Student: What part of the target does this binder cover?

Tutor: The target is a family I36 peptidase inhibitor from Micromonospora endophytica. The binder, a nanobody, covers a patch made mostly of loops, with a charged stretch of helix and a little strand. All structures and binding outcomes here come from prediction, not measurement.

Student: Here is the target: MTAAAGVQAAPASDFAAQAKAAGLSTTDAKALQKRVDKALAETGGTQIAANKIDLKGATLTLVVPGEKHVRNLSRSGTAQLPLYYCNLYYFCAYTNPGQTGDMLALYFCNRIYNLPSYFSTGGSWVNNQTKGTQARLYYVAGGSVLTRPALSSEGNWNWVPYSSIRACT

And the starting nanobody: QVQLQESGGGLVQAGGSLRLSCAASGSSDSIGRGGWYRQAPGKQREFVAISYEDKTYYAGSVKGRFTISRDNAKNTVYLQMNSLEPEDTAVYYCNVKQGFDYYWGQGTQVTVSA

Computed backbone of the complex, before any changes:
């Protein structure tokens, strides 16, 4: 059996080359990598693209400097993207209003994922899961609340009270 | 394991000021997200203030009166509480995120008399 199904975390130079191929300047690529390194330290995930971290059943995708929406840097050309870049059956949390900014996308059910600390006021979310499914948001202070059931979204959401998310049970 | 020591609570008259301190020890890593929460008798613990990097966030009820700050060299988070009101009476808890985990202090009592 193959480790990581043939997908390997690329060396840092490979991600810098990927960022440049996607149009980032050297300065912007370095700034992006600094943000990724910080997010890795907080989440414990594995970098899988210049702007993407794998969290085993979730991904954190960072917006490129100067842009509002996440995009896939490991693809070239005009590949089709889902609405707000949140795949069908996922729950997606965003750092900025209107489904903009960095995106934490959850696709494993019944698993709790930490919110990175920089998710703050002025965030948003999309519940693109199976109709009727509610995500659970856990408070730092204890307890939790359910979102509105899928299909639903919030264009302006305050993440500050929350520590973590479970997409479904 | 991170250990948190709060200090600075006490009894104060309305309109007065207190400064709370929370010192973190037991880890070589610096504090990430640090904050203060409070719990009045019979109520749920509620958010007061959070500091993360150069950003601060406040509950609406304390904005303009309370100031959170930090000294990373000392691994310490502070809450300056001005213009205290009887409604601010609560046990105040320090909360710190380090790595993947949140840690809580034991709490310090703040009592504001009319």
């Amino acid at each position: 059996m193959t480790a990581a199904a043939g997908v390997q975390a690329a060396p840092a130079s490979d991600f810098a080359a990927q960022a440049k191929a996607a149009g980032l300047s050297t300065t912007d690529a370095k700034a992006l990598q600094k943000r990724v390194d910080k997010a890795l330290a907080e989440t414990g995930g594995t970098q899988i693209a210049a702007n993407k971290i794998d969290l085993k059943g979730a991904t954190l995708t960072l917006v490129v400097p100067g842009e509002k929406h996440v995009r896939n840097l490991s693809r070239s050309g005009t590949a089709q993207l889902p609405l707000y870049y949140c795949n069908l059956y996922y729950f997606c949390a965003y750092t900025n209003p209107g489904q903009t900014g960095d995106m934490l996308a959850l696709y494993f059910c019944n698993r709790i994922y930490n919110l990175p600390s920089y998710f703050s006021t002025g965030g948003s979310w999309v519940n693109n899961q199976t109709k009727g499914t509610q995500a659970r948001l856990y408070y730092v202070a204890g307890g939790s609340v359910l979102t509105r059931p899928a299909l639903s979204s919030e264009g302006n959401w305050n993440w500050v009270p929350y520590s973590s998310i479970r997409a479904c049970t | 394991q991170v250990q948190l020591q709060e200090s600075g609570g006490g009894l104060v008259q309305a309109g007065g000021s207190l400064r709370l301190s929370c010192a973190a020890s037991g880890s070589s890593d610096s504090i990430g997200r640090g904050g203060w929460y409070r719990q009045a008798p019979g109520k749920q613990r509620e958010f007061v203030a959070i500091s993360y990097e150069d950003k601060t966030y406040y509950a609406g009820s304390v904005k303009g009166r309370f100031t959170i700050s930090r000294d990373n060299a000392k691994n310490t988070v502070y809450l300056q509480m001005n213009s205290l009101e009887p409604e601010d009476t609560a046990v105040y808890y320090c909360n710190v995120k380090q790595g993947f985990d949140y840690y809580w202090g034991q709490g310090t009592q703040v009592t504001v008399s009319a």

Counting sequentially along each chain, rather than by an antibody scheme, how do they meet?

Tutor: The binder's E53 and K97 form salt bridges with the target's helical K38 and E42, and its F100 lies against E42, T43 and G44. The binder's R33, Y52 and Y57 cover target loops around S117, S120 and V160, while its Y37, Y102 and W104 gather on the target's V140.

Student: Do Y52H, G99R and Y102W together improve recognition of the target?

Tutor: No, predicted recognition worsens greatly. In the binder, Y52 rests on the target's S117 and Y118, G99 grazes E42, and Y102 covers V140 and S163. The variant has no reliable pose, so its new contacts are unknown. The starting design remains the current lead.

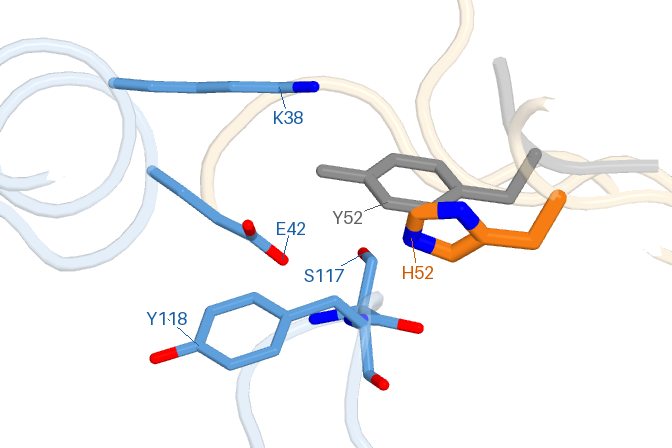
Y52H near target K38, E42, S117 and Y118, with the old side chain gray, the new one orange and target residues blue. Each close-up shows one of several predicted models, with close polar atoms joined by dashes; some don't hold up in repeat predictions, and the text doesn't count them.

Student: What's the binding outcome of K55I with F100L?

Tutor: A large predicted improvement, making this the current lead. In CDR2, K55 has no steady partner, whereas I55 lies against the target's Y118 and S120, a plausible nonpolar gain. In CDR3, L100 keeps phenylalanine's contact with target E42 and T43 but gives up G44 and a backbone hydrogen bond to N114. The binder's I50 also reaches target V160 and its Y57 bonds to N158, though its K97 lets go of L115. Neither swap can take sole credit.

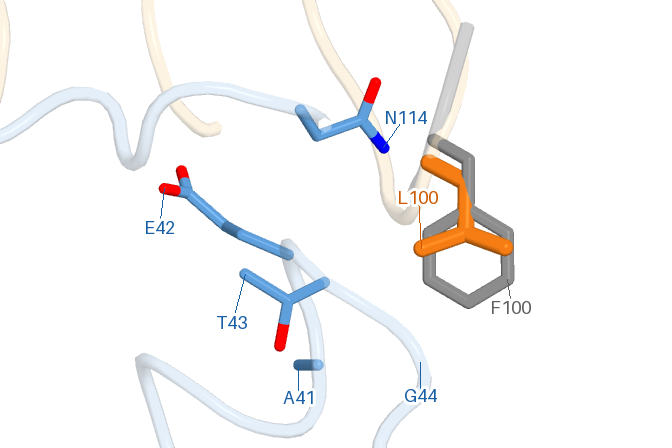
F100L beside target E42, T43, G44 and N114.

Student: How would you describe the impact of Y52F and L100I on binding?

Tutor: Negative, by the prediction, so the current lead stays. F52 touches the target's S117 and Y118 just as tyrosine does. I100 holds target T43 but loses E42, although the binder's K97 regains its bond to L115. Isoleucine branches closer to the backbone and may fit the helix less well, but the missing hydroxyl at 52 could also matter.

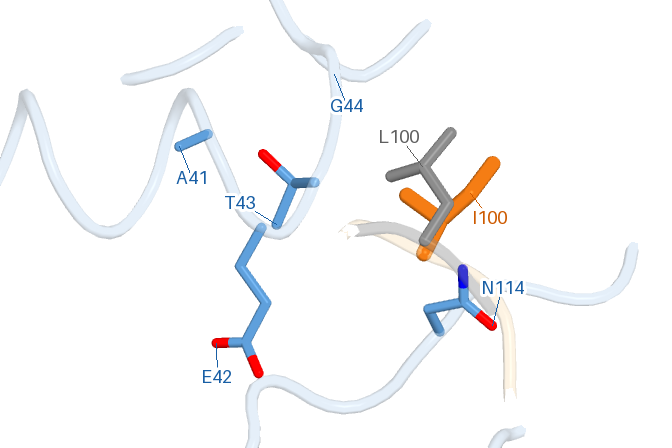
L100I beside target E42, T43, G44 and N114.

Student: I50M, Y52S and K97R: keep or toss, binding-wise?

Tutor: Keep; predicted binding improves, and all three enter the current lead. M50 touches the target's V160, as isoleucine does. S52 trades ring packing for a hydrogen bond to the target's S117 backbone. R97 replaces lysine's salt bridge with hydrogen bonds to the backbone of target E42 and L115, and leans on E42 and S117. The binder's L100 also bonds to N114 through its backbone. Arginine's broad, donor-rich tip may suit this meeting of helix and loop, though its share is uncertain.

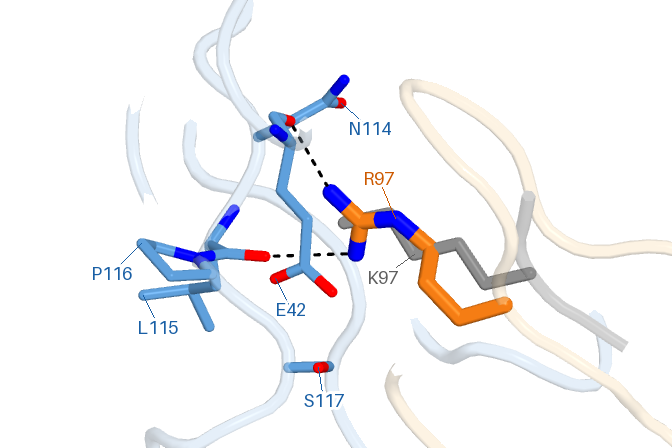
K97R among target E42, N114, L115 and S117.

Student: Do M50L, R97Y and Y102R improve recognition?

Tutor: No, recognition is predicted to fall sharply, with no trustworthy pose, and we carry none forward. The residues replaced contact the target's V160, E42, L115 and V140, among others. Tyrosine at 97 probably cannot reproduce arginine's backbone bonds, and arginine at 102 brings charge toward a nonpolar valine. Either could contribute.

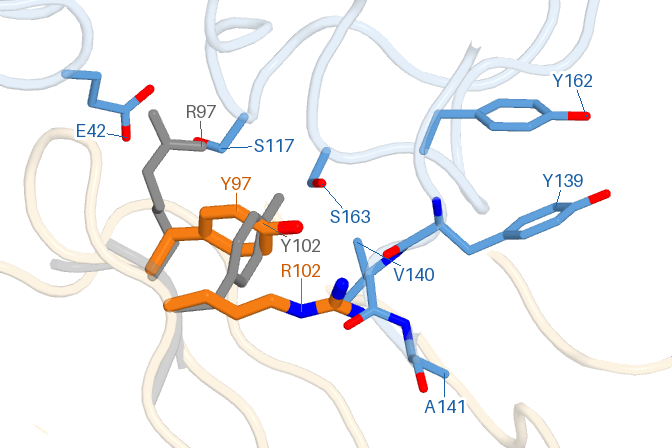
R97Y and Y102R, laid onto the earlier design's pose, near target E42, S117, V140 and S163.

Student: What comes of G32H, S52Q and Y57L?

Tutor: A steep reduction in predicted binding, so the current lead holds. G32, in CDR1, only brushes the target's E42 and S117, and S52 bonds to the S117 backbone. Histidine and glutamine both need more room, while leucine lacks the hydroxyl Y57 can offer target N158. With no dependable pose, these remain suspicions.

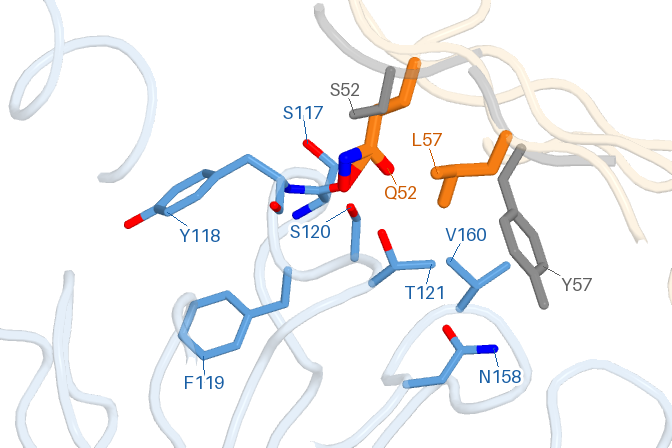
Y57L and S52Q near target S117, S120, N158 and V160.

Student: How would you describe the impact of Y57T alone?

Tutor: Strongly negative, the prediction says, and we keep tyrosine. The binder's Y57 rests on the target's V160 and hydrogen-bonds to N158; with threonine, no convincing pose emerges. Threonine has a hydroxyl too, so I infer that the ring's reach and flat surface matter. That could also help explain the variant containing Y57L.

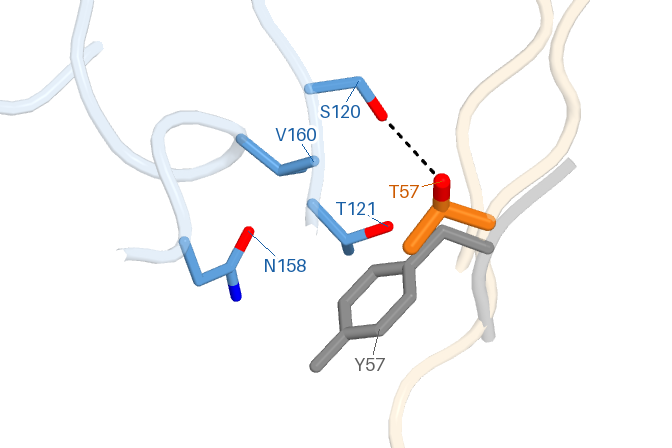
Y57T near target S120, T121, N158 and V160.

Student: R33Q with L100T: keep or toss?

Tutor: Toss; modelled binding is much worse, and the pose is unresolved. The binder's R33 lies along the target's S117 and V160 and bonds to the V160 backbone, which the shorter glutamine may not reach. Threonine at 100 offers less nonpolar surface than leucine to target E42 and T43. The two effects cannot be separated.

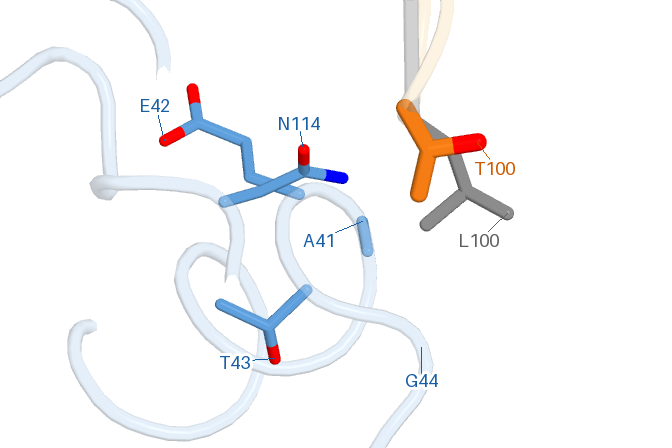
L100T beside target E42, T43, G44 and N114.

Student: Does R33L with Y102R confer better recognition?

Tutor: No, expected recognition drops heavily, and the current lead is unchanged. Leucine's side chain cannot donate R33's hydrogen bond to the target's V160 backbone, and arginine at 102 removes the ring covering target V140 and S163. Both are plausible costs, but there is no credible pose to check.

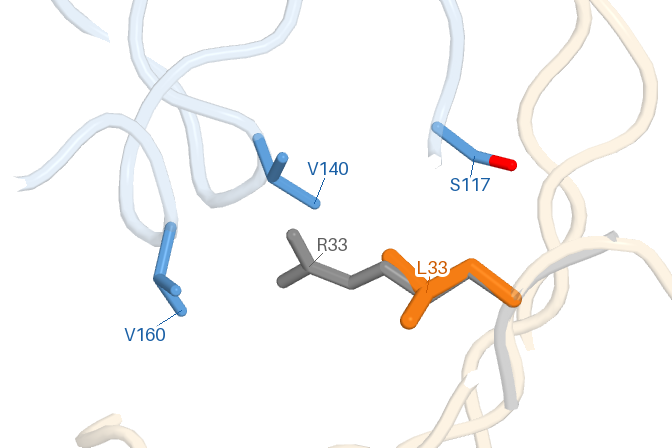
R33L, laid onto the earlier design's pose, near target S117, V140 and V160.

Student: What's the binding outcome of E53Y, Y57L and Y102E?

Tutor: A large predicted reduction, so all three are dropped. Tyrosine at 53 removes the charge that pairs with the target's K38, leucine at 57 removes the ring on target V160, and glutamate at 102 would put a charge by V140. The variant finds no firm placement, and any of these could be responsible.

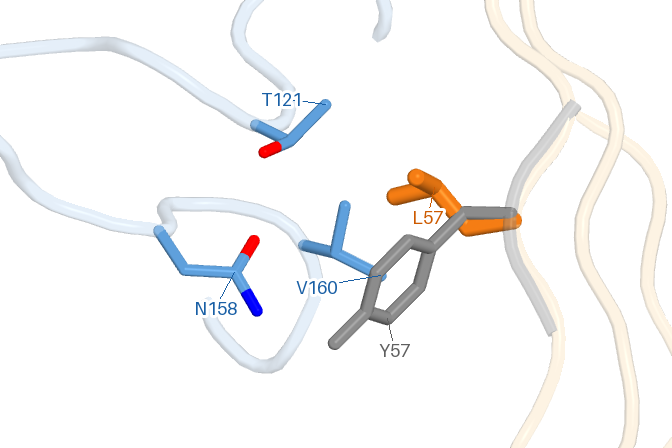
Y57L, laid onto the earlier design's pose, near target T121, N158 and V160.

Student: How would you describe the effect of S28I?

Tutor: Strongly negative in the prediction, so serine stays. Neither residue at this CDR1 position touches the target steadily. Elsewhere, the binder's R97 gains a salt bridge with target E42 but loses its backbone bond and packing there, and its L100 settles against N114. These shifts don't explain so large a drop; an effect on loop shape is only a guess.

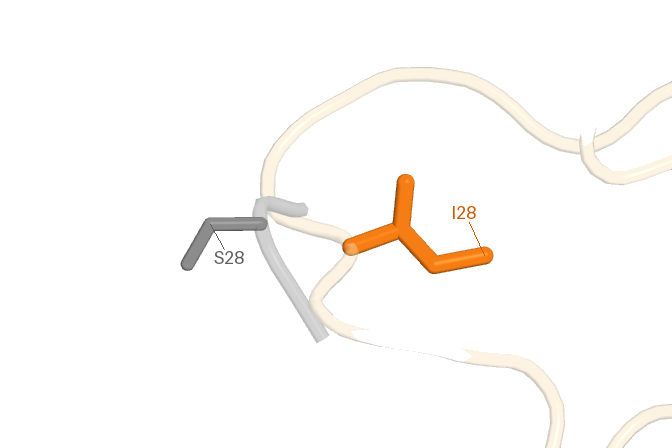
S28I, with the old binder laid onto the new pose and no target residue close enough to draw.

Student: L100I with Y102K: keep or toss?

Tutor: Toss; computed binding worsens greatly, leaving no reliable pose. L100 sits on the target's E42 and T43, and isoleucine there has already lost E42 in another variant. Lysine exchanges Y102's ring over target V140 for a flexible, charged chain. The two CDR3 changes may compound each other.

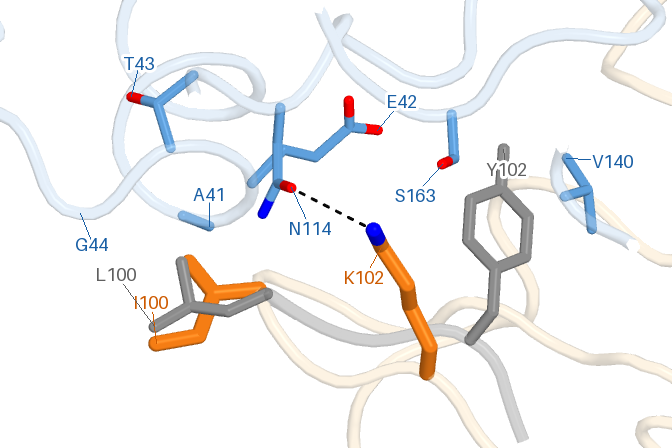
L100I and Y102K near target E42, T43, N114, V140 and S163.

Student: Do E53T, I55Y and Y102W improve recognition?

Tutor: No, predicted recognition is far poorer, and the current lead stands. Threonine cannot keep E53's salt bridge to the target's K38. The other swaps add bulk where I55 meets target S120 and Y102 meets V140 and S163. Crowding is possible, but the pose is too uncertain to show it.

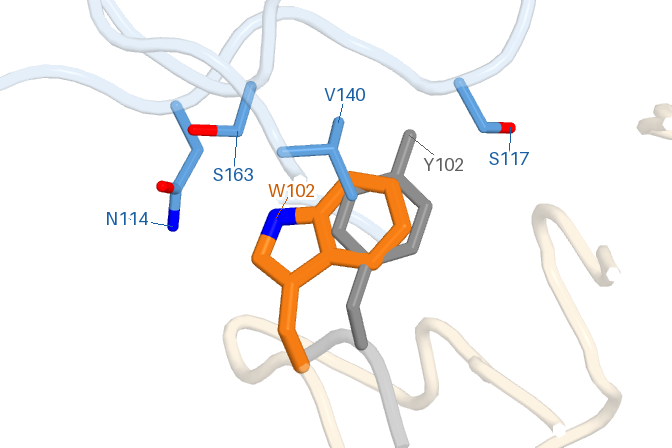
Y102W near target N114, S117, V140 and S163.

Student: What's the binding outcome of G32A?

Tutor: A predicted improvement, and this variant becomes the current lead. Where glycine barely reaches, alanine's methyl rests against the target's E42. The binder's S52 adds a hydrogen bond to target S117, and its R97 gains a salt bridge with E42 while keeping its backbone bonds. R97 no longer leans on S117, nor M50 on V160. The methyl probably fills a small gap, and may also steady CDR1.

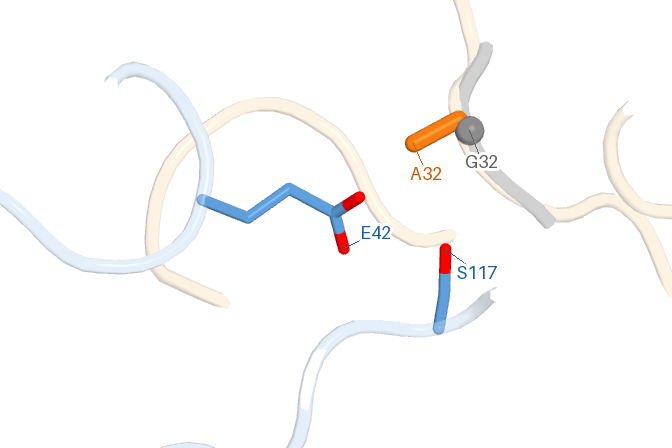
G32A beside target E42 and S117.

Student: How would you describe the impact of N95W and R97S?

Tutor: Heavily negative, as modelled, so neither is kept. The binder's N95 just grazes the target's V140, and tryptophan may be too big there. Serine is uncharged and probably too short to replace R97's links to target E42 and L115. No settled pose is available to tell these explanations apart.

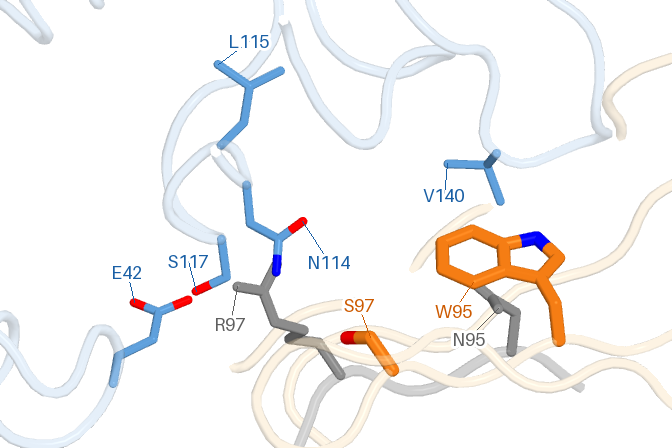
R97S and N95W near target E42, L115, S117 and V140.

Student: R33G: keep or toss?

Tutor: Toss; predicted binding falls a long way, and no convincing pose remains. Glycine removes the side chain that lies on the target's S117 and bonds to the V160 backbone, and it may loosen CDR1. This lone swap suggests that arginine matters, in keeping with the variants containing R33Q and R33L.

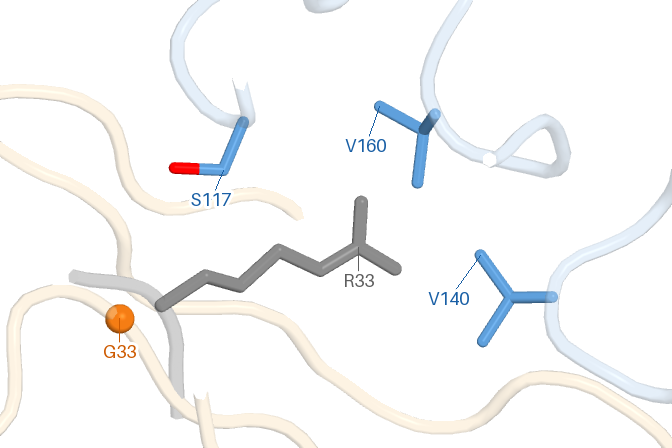
R33G, laid onto the earlier design's pose, near target S117, V140 and V160.

Student: Does A32L with L100F confer improved recognition?

Tutor: No, recognition is predicted to worsen greatly, and the current lead stays. L32 still touches the target's E42, F100 adds G44 to leucine's contacts, and the binder's I55 reaches Y118. But the binder's R97 loses its packing and backbone bond at target E42, and its R33 comes off S117. Extra bulk around E42 may displace those arginines, though either swap could be the cause.

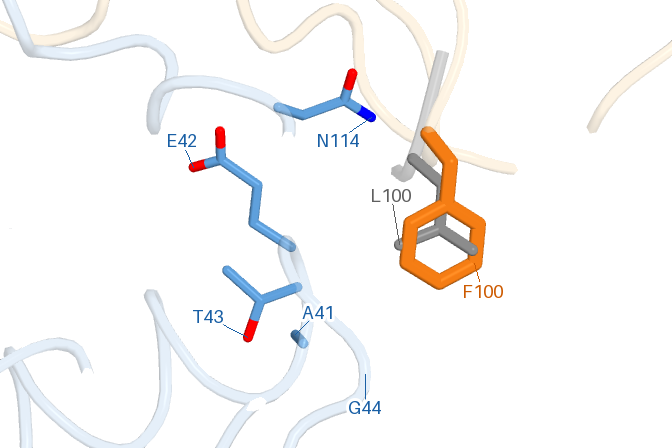
L100F beside target E42, T43, G44 and N114.

Student: Which design comes out best overall?

Tutor: The one carrying G32A, I50M, Y52S, K55I, K97R and F100L. It has a confidently modelled interface and far better predicted binding than the start.

Its sequence is: QVQLQESGGGLVQAGGSLRLSCAASGSSDSIARGGWYRQAPGKQREFVAMSSEDITYYAGSVKGRFTISRDNAKNTVYLQMNSLEPEDTAVYYCNVRQGLDYYWGQGTQVTVSA

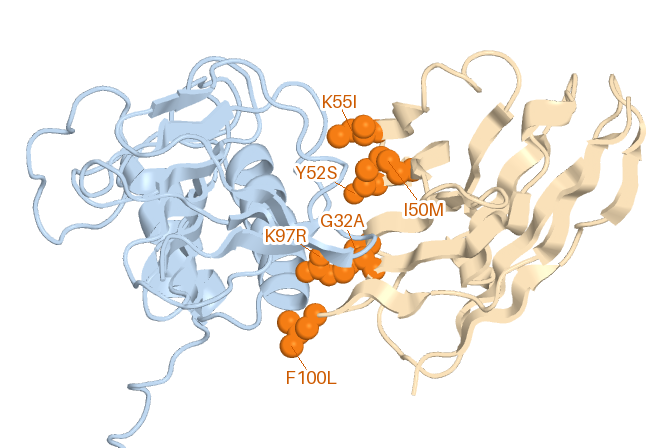
The whole final complex, with the target pale blue, the binder pale orange and side chains that differ from the start as orange spheres.

Student: So what does this target want from a binder?

Tutor: Around the target's E42, the predictions favor arginine at binder position 97, pairing with the acid and bonding to backbone, with a small alanine at 32 and leucine at 100. Along the target's loops, they favor arginine at 33 and tyrosine at 57, both reaching V160, with serine at 52 bonding to S117 and isoleucine at 55 against S120. The best design also keeps an acid at 53 facing target K38, and aromatics at 37, 47, 102 and 104 over target V140, A141 and V160.

Support is clearest for 32, 33 and 57, each changed alone; the others change only in company or not at all. The predictions argue against shortening the side chains at 33, 57 or 97, crowding the target's E42, or replacing the binder's Y102 with a charged or larger residue. They also caution against treating a position like the binder's S28 as free to change simply because it makes no steady contact.